Scientist: How does a binder cover exposed aromatic rings while also satisfying the charges and backbone groups beside them? That is the problem at this largely helical site on a peptidase M60 domain-containing protein from Sphingobacteriaceae.

The target is: MTANNSWPKLTTYFQKNIADRNFNLGDNDLKMIMFHQLWLGFGDDFYIKLSKTTRENRPAVSTDAEKMRYFMLSACQIAQKDLSDFFRKWGFKVDESVYTAIADLNLPAPMQDLTTLRD

The starting nanobody is: QLQLVESGGGLVQAGGSMRLSCAASGSVRNYIYGWHRQAPGKQRELVAAILLKRKEYDDSVKGRFTISRDNTKNTVYLQMNSLKVEDTAVYYCARDEFFVGESDYWGQGTQVTVSS

In silico complex, binder last:
Amino acid sequence: MTANNSWPKLTTYFQKNIADRNFNLGDNDLKMIMFHQLWLGFGDDFYIKLSKTTRENRPAVSTDAEKMRYFMLSACQIAQKDLSDFFRKWGFKVDESVYTAIADLNLPAPMQDLTTLRD
Amino acid sequence: QLQLVESGGGLVQAGGSMRLSCAASGSVRNYIYGWHRQAPGKQRELVAAILLKRKEYDDSVKGRFTISRDNTKNTVYLQMNSLKVEDTAVYYCARDEFFVGESDYWGQGTQVTVSS
Repeated sequence: MTANNSWPKLTTYFQKNIADRNFNLGDNDLKMIMFHQLWLGFGDDFYIKLSKTTRENRPAVSTDAEKMRYFMLSACQIAQKDLSDFFRKWGFKVDESVYTAIADLNLPAPMQDLTTLRD
Repeated sequence: QLQLVESGGGLVQAGGSMRLSCAASGSVRNYIYGWHRQAPGKQRELVAAILLKRKEYDDSVKGRFTISRDNTKNTVYLQMNSLKVEDTAVYYCARDEFFVGESDYWGQGTQVTVSS
């Protein structure tokens, strides 16, 4: 299936040093792979939960920076894990205050490196 | 600009089946597509989503509904079996935005009415 060819694109992306990765400028295929790793790590209801949370909270987000901050915090809360290492390895370019806010959630790190998940 | 057009809705008796189609003006590959529904007086809710090999379903439809896609026709489907009166709603196809769990592109919707 041609849709499964996205994993080689991840391999190429992760060959860069972390400092040279920029998830914010990544194409849709990379963003989809990042999200897919969260699905693999946290189960088949991860996206349904995100959609429900957003509908109920109606976050006042409009800029890409605001959307990324909301996503990063929401993902940690849904997963009940501190995903900072995952986001840094993916090269999320956000204000460091986002990582401080994640740390303030006092959540445990994942038991595995989610960036290695494949299916 | 992406356009989405739903079709296939209508009146069906409880226990029946129906297939909804969502024709996209661009590729459906490598995006999150979702079927949302809005019953009278309720907020729109995501009932099924598809990305790559993964399909997610709300508990209320699990085992009865199947989301699928045909990348060559740029079409996303919702097969609805064992329909219940509670499934009555306007059904919307949407391409969902990863970062907020909301869609940036919506169809105009198709009515599904399940009669007892």

Colleague: All the structures and binding effects here are computed, not measured. Numbering runs sequentially along each chain rather than following an antibody scheme, and every replacement is in the binder.

Scientist: Is phenylalanine 98 to valine, in CDR3, beneficial, detrimental or neutral?

Colleague: Neutral, by prediction. Valine keeps the ring's contacts with target Lys31 and Phe35 and adds Met32, which binder Leu52 releases. The ring seems dispensable, but the starting design remains the current lead.

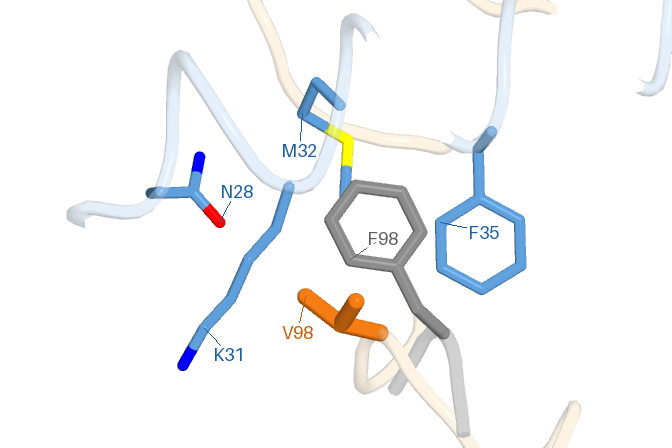
Phenylalanine 98 (gray) to valine (orange), with target Lys31, Met32 and Phe35 in blue. Throughout, dashed lines are the polar contacts of just the one model drawn; only those that persist from model to model count as bonds in the text.

Scientist: Does glutamate 56 to tryptophan, in CDR2, leave affinity intact?

Colleague: Yes, predicted affinity holds. Glutamate hydrogen-bonds to target Trp39 and the backbone of Phe46, Tyr47 and Ile48. Tryptophan merely rests against target Asp44 and Ile48, but the binder shifts, and new contacts, including a salt bridge from its Glu102 to target Arg58, may compensate.

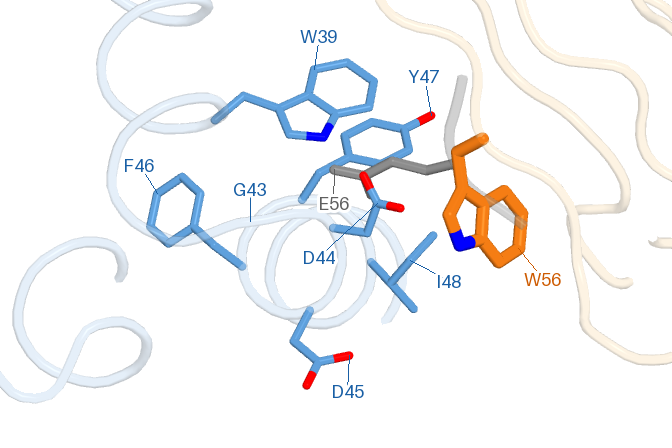
Glutamate 56 to tryptophan, beside target Trp39, Asp44 and Ile48.

Scientist: Is binding diminished by glutamate 56 to arginine?

Colleague: Yes, computed binding is diminished. Arginine trades glutamate's hydrogen bonds for one to the backbone of target Asp44. Target Phe46 begins a helix, where exposed backbone NH groups probably suit a carboxylate better than a positive charge.

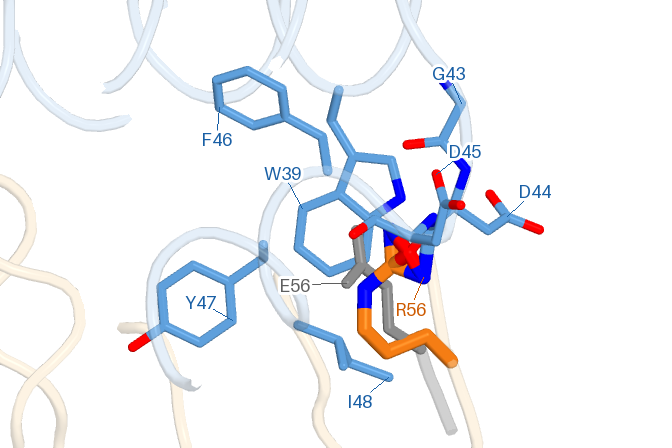
Glutamate 56 to arginine, with target Trp39 and Gly43 through Ile48.

Scientist: Would arginine 54 to tyrosine plus aspartate 58 to tryptophan, both in CDR2, bind better or worse?

Colleague: Far worse, by prediction. Arginine lies against target His36 and Trp39 and forms a salt bridge with Asp44, while aspartate only grazes target Ile48. The variant cannot be placed reliably, so contacts cannot explain the loss or apportion blame.

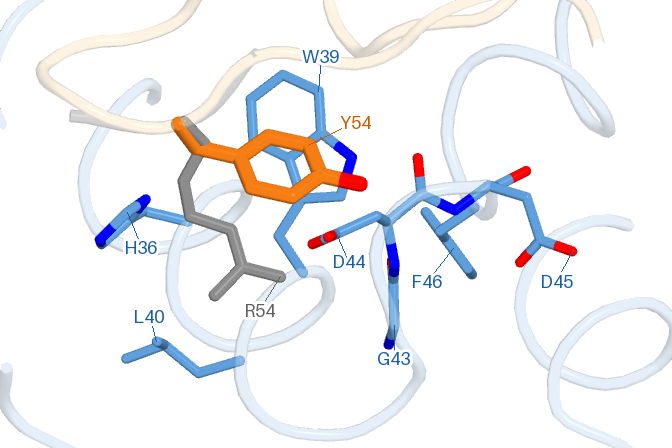
Arginine 54 to tyrosine, overlaid on the earlier pose, near target His36, Trp39 and Asp44.

Scientist: Rank arginine 54 to serine against the current lead.

Colleague: The current lead is predicted to bind more strongly. Serine scarcely reaches target Trp39 and Asp44, losing the salt bridge. The pose also moves, and binder Asn30 loses its hydrogen bonds to target Asn28 and Asp29, so the cost may extend beyond this position.

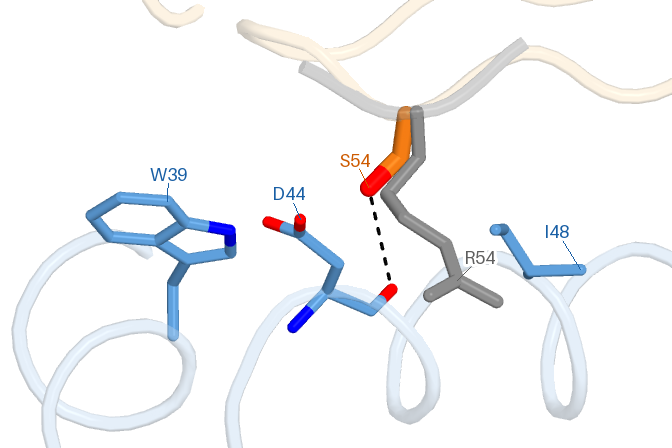
Arginine 54 to serine near target Trp39, Asp44 and Ile48, with the old binder overlaid on the new pose.

Scientist: Which label fits aspartate 96 to valine, in CDR3?

Colleague: Neutral, as modelled. Valine still lies against target Tyr47 but cannot hydrogen-bond to it. That bond may be worth little overall, since aspartate must shed water to make it.

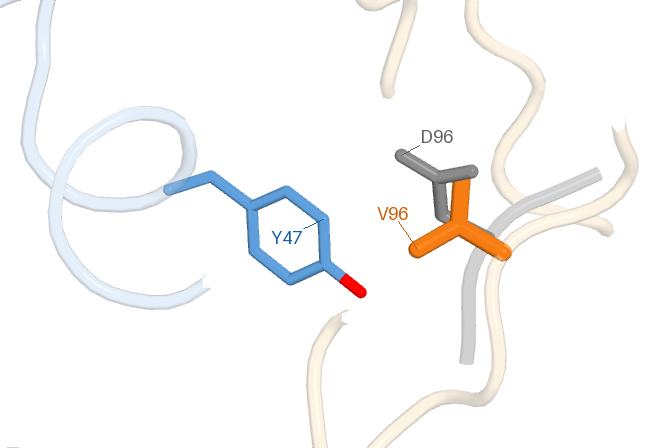
Aspartate 96 to valine, beside target Tyr47.

Scientist: Does affinity survive isoleucine 32 to glutamine, in CDR1?

Colleague: No, predicted affinity drops. Isoleucine nestles against target Phe35 and Tyr47, whereas glutamine only brushes Met32. Binder Glu56 also loses its bond to target Trp39. A polar amide seems a poor partner for these rings.

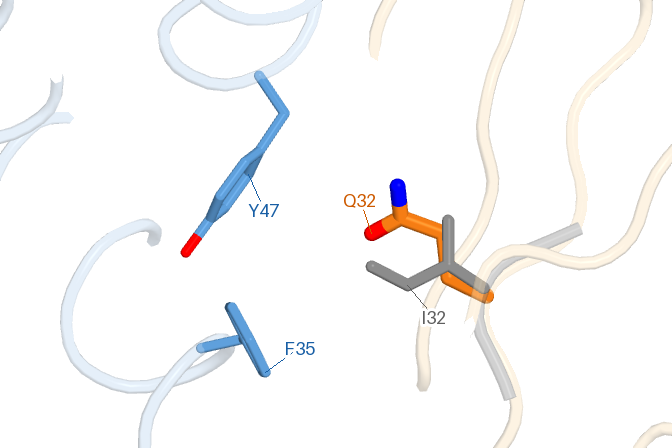
Isoleucine 32 to glutamine, with target Phe35 and Tyr47.

Scientist: Is binding diminished by isoleucine 32 to phenylalanine with tyrosine 57 to tryptophan, in CDR2?

Colleague: Yes, in the prediction. Phenylalanine keeps target Tyr47 and exchanges Phe35 for Trp39, while binder Leu46, Ala49 and Asp96 lose interactions with that tyrosine. Either residue at 57 only skims target Ile48. Crowding at 32 is plausible, though this trial cannot separate the replacements.

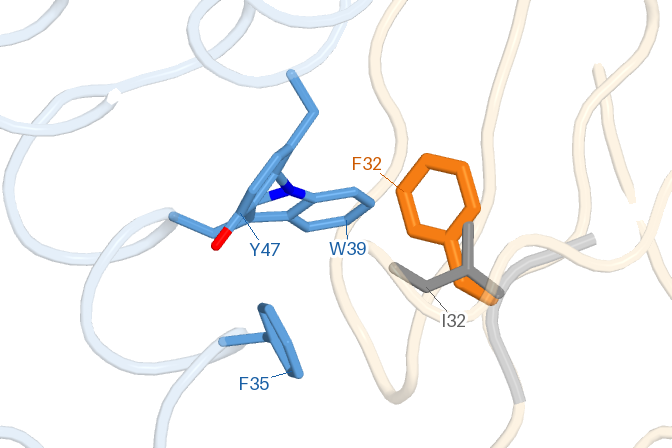
Isoleucine 32 to phenylalanine, among target Phe35, Trp39 and Tyr47.

Scientist: Would glutamate 56 to lysine bind better or worse?

Colleague: Worse, as computed. Like arginine, lysine bonds to the backbone of target Asp44 and forfeits glutamate's network. Its ammonium group cannot accept hydrogen bonds, which again suggests a mismatch with the start of the helix.

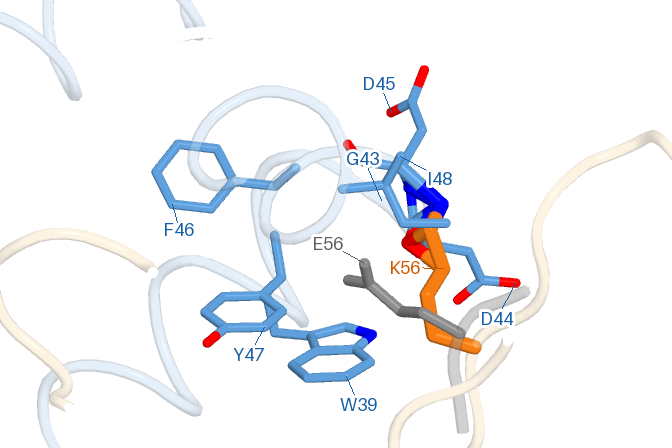
Glutamate 56 to lysine, with target Trp39 and Gly43 through Ile48.

Scientist: How does arginine 54 to alanine with glutamate 56 to threonine rank against the current lead?

Colleague: They look equivalent in the prediction. Both new residues touch target Trp39, and threonine bonds to the backbone of target Asp44. The salt bridge and glutamate's hydrogen bonds are gone, so the contacts leave this tolerance unexplained.

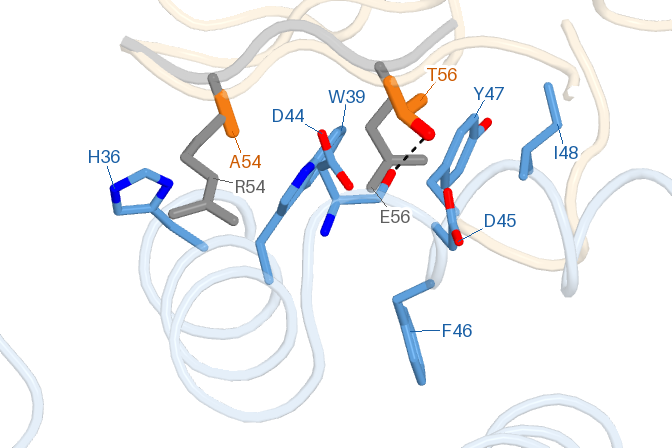
Arginine 54 to alanine and glutamate 56 to threonine, near target His36, Trp39 and Asp44.

Scientist: Is isoleucine 32 to proline beneficial, detrimental or neutral?

Colleague: Strongly detrimental, by prediction. Proline keeps target Tyr47 but loses Phe35, and binder Asn30 and Glu56 both lose hydrogen bonds. Its constrained backbone may distort CDR1 and unsettle the wider interface.

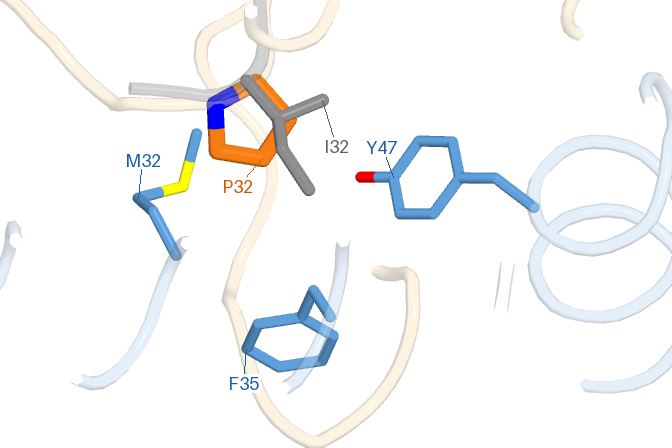
Isoleucine 32 to proline, with target Met32, Phe35 and Tyr47.

Scientist: Does phenylalanine 99 to tyrosine, in CDR3, leave affinity intact?

Colleague: Yes, modelled affinity is about the same. Phenylalanine contacts target Lys31, Lys67, Met68 and Phe71, while tyrosine retains only Lys31. The contacts do not show why that loss is tolerated.

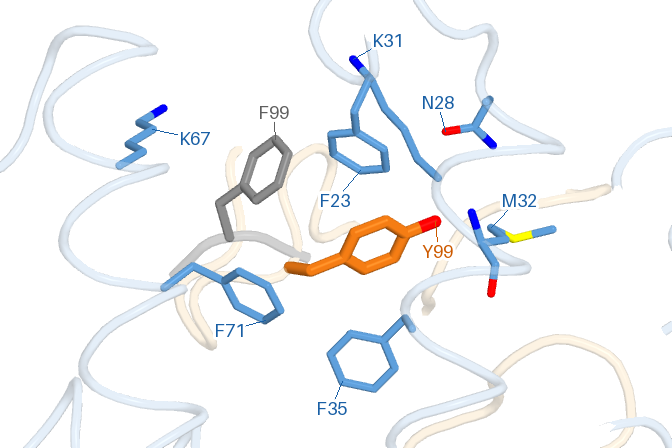
Phenylalanine 99 to tyrosine, near target Lys31, Lys67 and Phe71.

Scientist: Is binding diminished by phenylalanine 98 to tyrosine plus glutamate 102 to aspartate, both in CDR3?

Colleague: Yes, it is expected to weaken. Tyrosine leaves target Lys31 for Phe23, Met68 and Phe71, keeping Phe35, while the acid's faint contact moves from target Thr54 to Val61. Binder Ile32, Leu46 and Ala49 all lose target Tyr47, which may be the cost, but either replacement could be responsible.

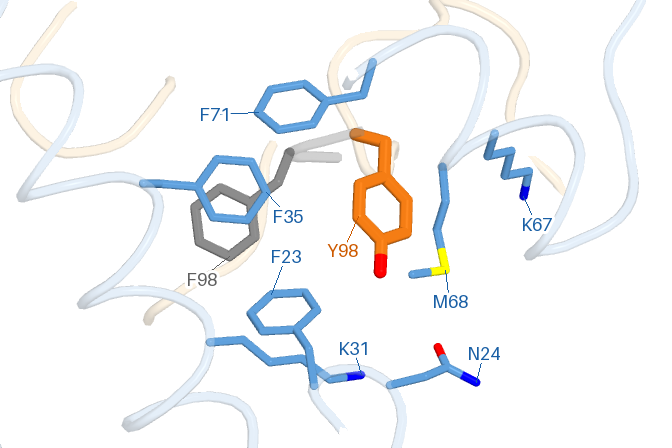
Phenylalanine 98 to tyrosine, among target Phe23, Phe35, Met68 and Phe71.

Scientist: Would phenylalanine 98 to alanine bind better or worse?

Colleague: Better, by prediction, and it becomes the current lead. Alanine keeps target Phe35 and gives up Lys31. No added contact explains the gain; perhaps a small side chain lets CDR3 settle with less strain.

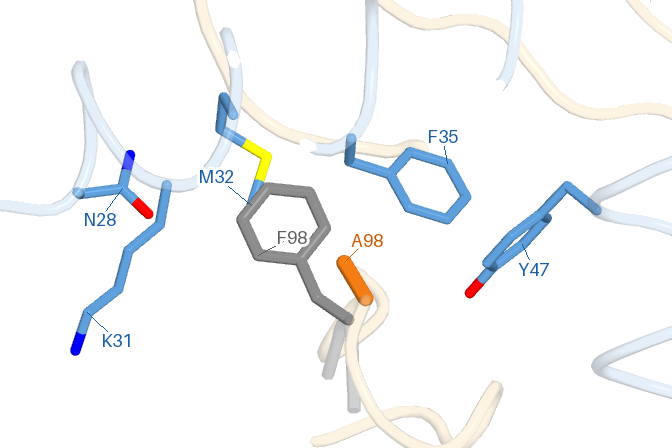
Phenylalanine 98 to alanine, with target Lys31, Phe35 and Tyr47.

Scientist: Rank aspartate 96 to threonine plus alanine 98 to leucine against that design.

Colleague: The current lead is predicted to bind far more strongly. Threonine touches target Tyr47 without aspartate's hydrogen bond, and leucine extends beyond target Phe35 to Lys31 and Met32. Binder Arg44 also loses a backbone bond to target Arg55. Neither replacement is isolated, and these contacts do not explain so large a drop.

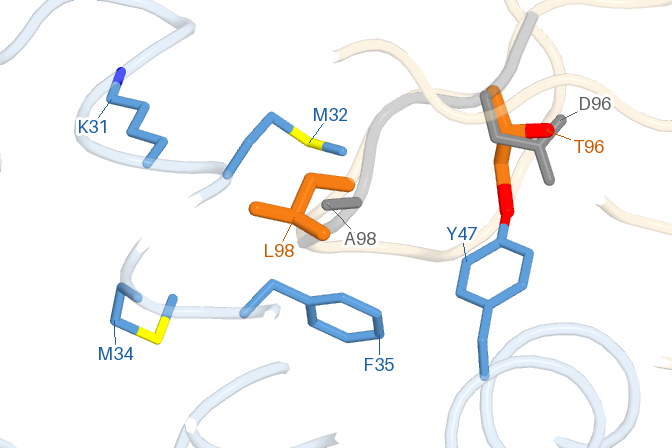
Aspartate 96 to threonine and alanine 98 to leucine, near target Lys31, Met32, Phe35 and Tyr47.

Scientist: With binder Ala98 in place, which label fits glutamate 56 to arginine?

Colleague: Strongly detrimental, as computed. Arginine lies against target Trp39, Asp44 and Ile48 but replaces none of glutamate's hydrogen bonds. Positive charge still appears unsuited to this spot.

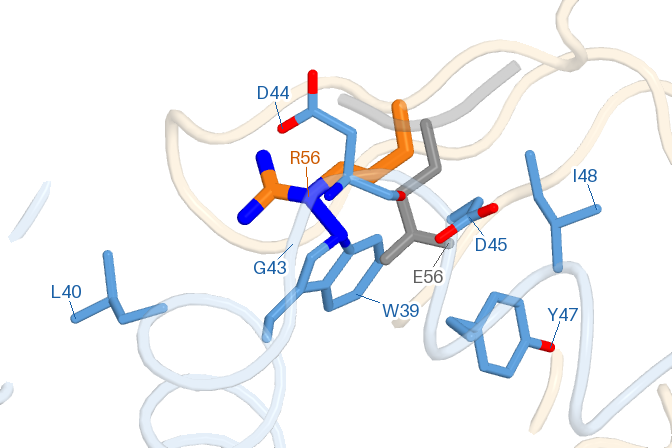
Glutamate 56 to arginine, beside target Trp39, Asp44 and Ile48.

Scientist: Is affinity unchanged by arginine 29 to serine, in CDR1, with tyrosine 57 to histidine?

Colleague: No, predicted affinity actually increases, and both join the current lead. Arginine touches target Ala3 and bonds to its backbone, whereas serine has no lasting contact. Histidine, like tyrosine, just grazes target Asp44 and Ile48. The contacts offer no explanation, and neither replacement can take sole credit.

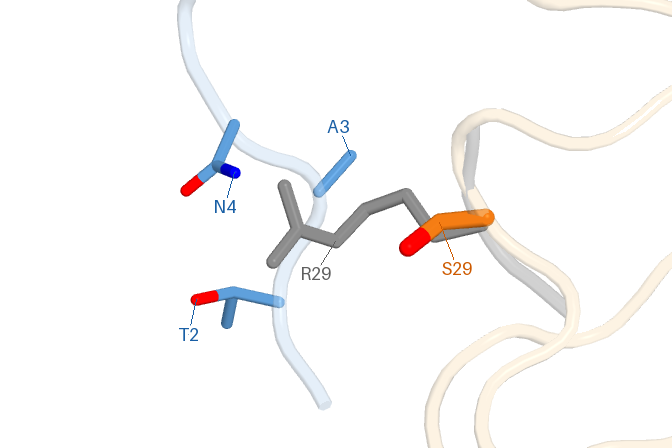
Arginine 29 to serine, near target Thr2, Ala3 and Asn4.

Scientist: Is binding diminished by aspartate 96 to leucine?

Colleague: No, modelled binding is enhanced, and leucine is carried forward. It loses aspartate's hydrogen bond and hardly touches target Tyr47, but the backbone of binder Ala98 now bonds to that tyrosine. Binder Glu97 and Phe99 also reach target Lys67, although some packing elsewhere is lost. The benefit may come from a rearranged loop, since nonpolar valine is neutral in the starting design.

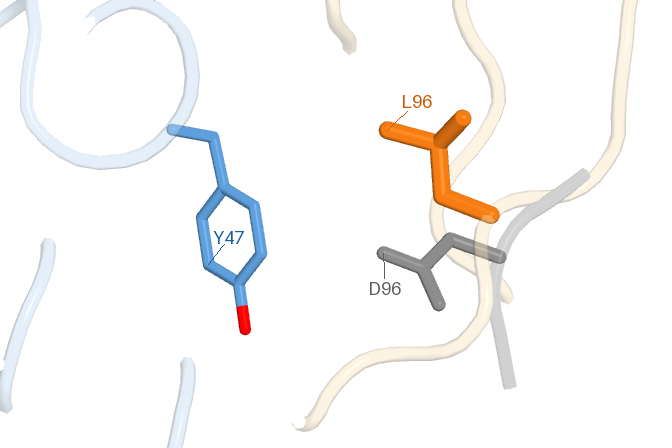
Aspartate 96 to leucine, beside target Tyr47.

Scientist: Would glutamate 56 to histidine bind better or worse?

Colleague: Far worse, by prediction. Histidine bonds to the backbone of target Asp44 and Asp45 instead of to Trp39 and the start of the helix, apparently a poor exchange.

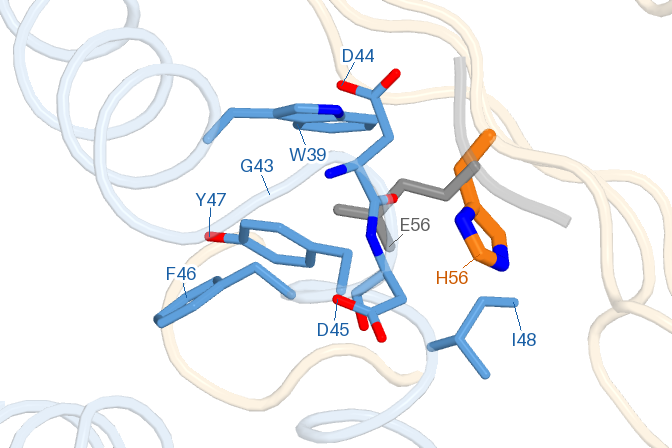
Glutamate 56 to histidine, with target Trp39 and Gly43 through Ile48.

Scientist: Which design is best overall?

Colleague: The one carrying Ser29, His57, Leu96 and Ala98, which is predicted to bind far better than the start and has a confidently modelled interface.

Its sequence is: QLQLVESGGGLVQAGGSMRLSCAASGSVSNYIYGWHRQAPGKQRELVAAILLKRKEHDDSVKGRFTISRDNTKNTVYLQMNSLKVEDTAVYYCARLEAFVGESDYWGQGTQVTVSS

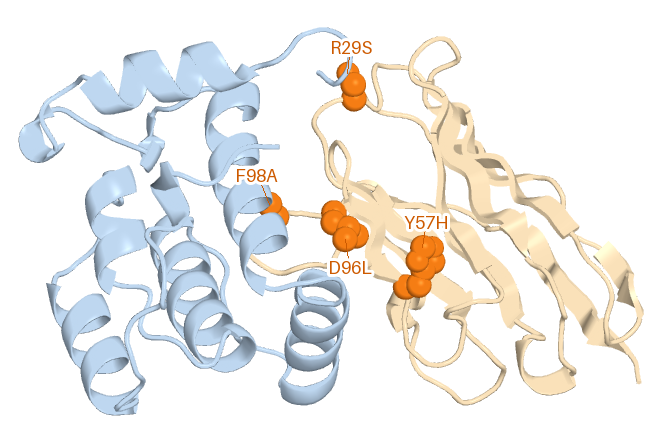
The final complex, with the target pale blue, the binder pale orange and side chains that differ from the start as orange spheres.

Scientist: So what does this target want from a binder?

Colleague: The predictions favor glutamate at binder position 56, bonding to target Trp39 and the backbone of Phe46 through Ile48, and isoleucine at binder position 32, against target Tyr47. In CDR3 they favor a small alanine at 98, beside target Phe35, with leucine at 96. Binder Leu51 and Arg54 cover target His36 and Trp39, and binder Phe99 fills the patch around target Met68 and Phe71, where tyrosine is tolerated. Binder Ser29 and His57 are supported only as a pair.

They disfavor arginine, lysine or histidine at 56, glutamine or proline at 32, and serine at 54. Glutamate is not indispensable, since tryptophan at 56, or threonine there with alanine at 54, breaks even. Nor do more contacts guarantee a better design, as each favored step gives up an interaction.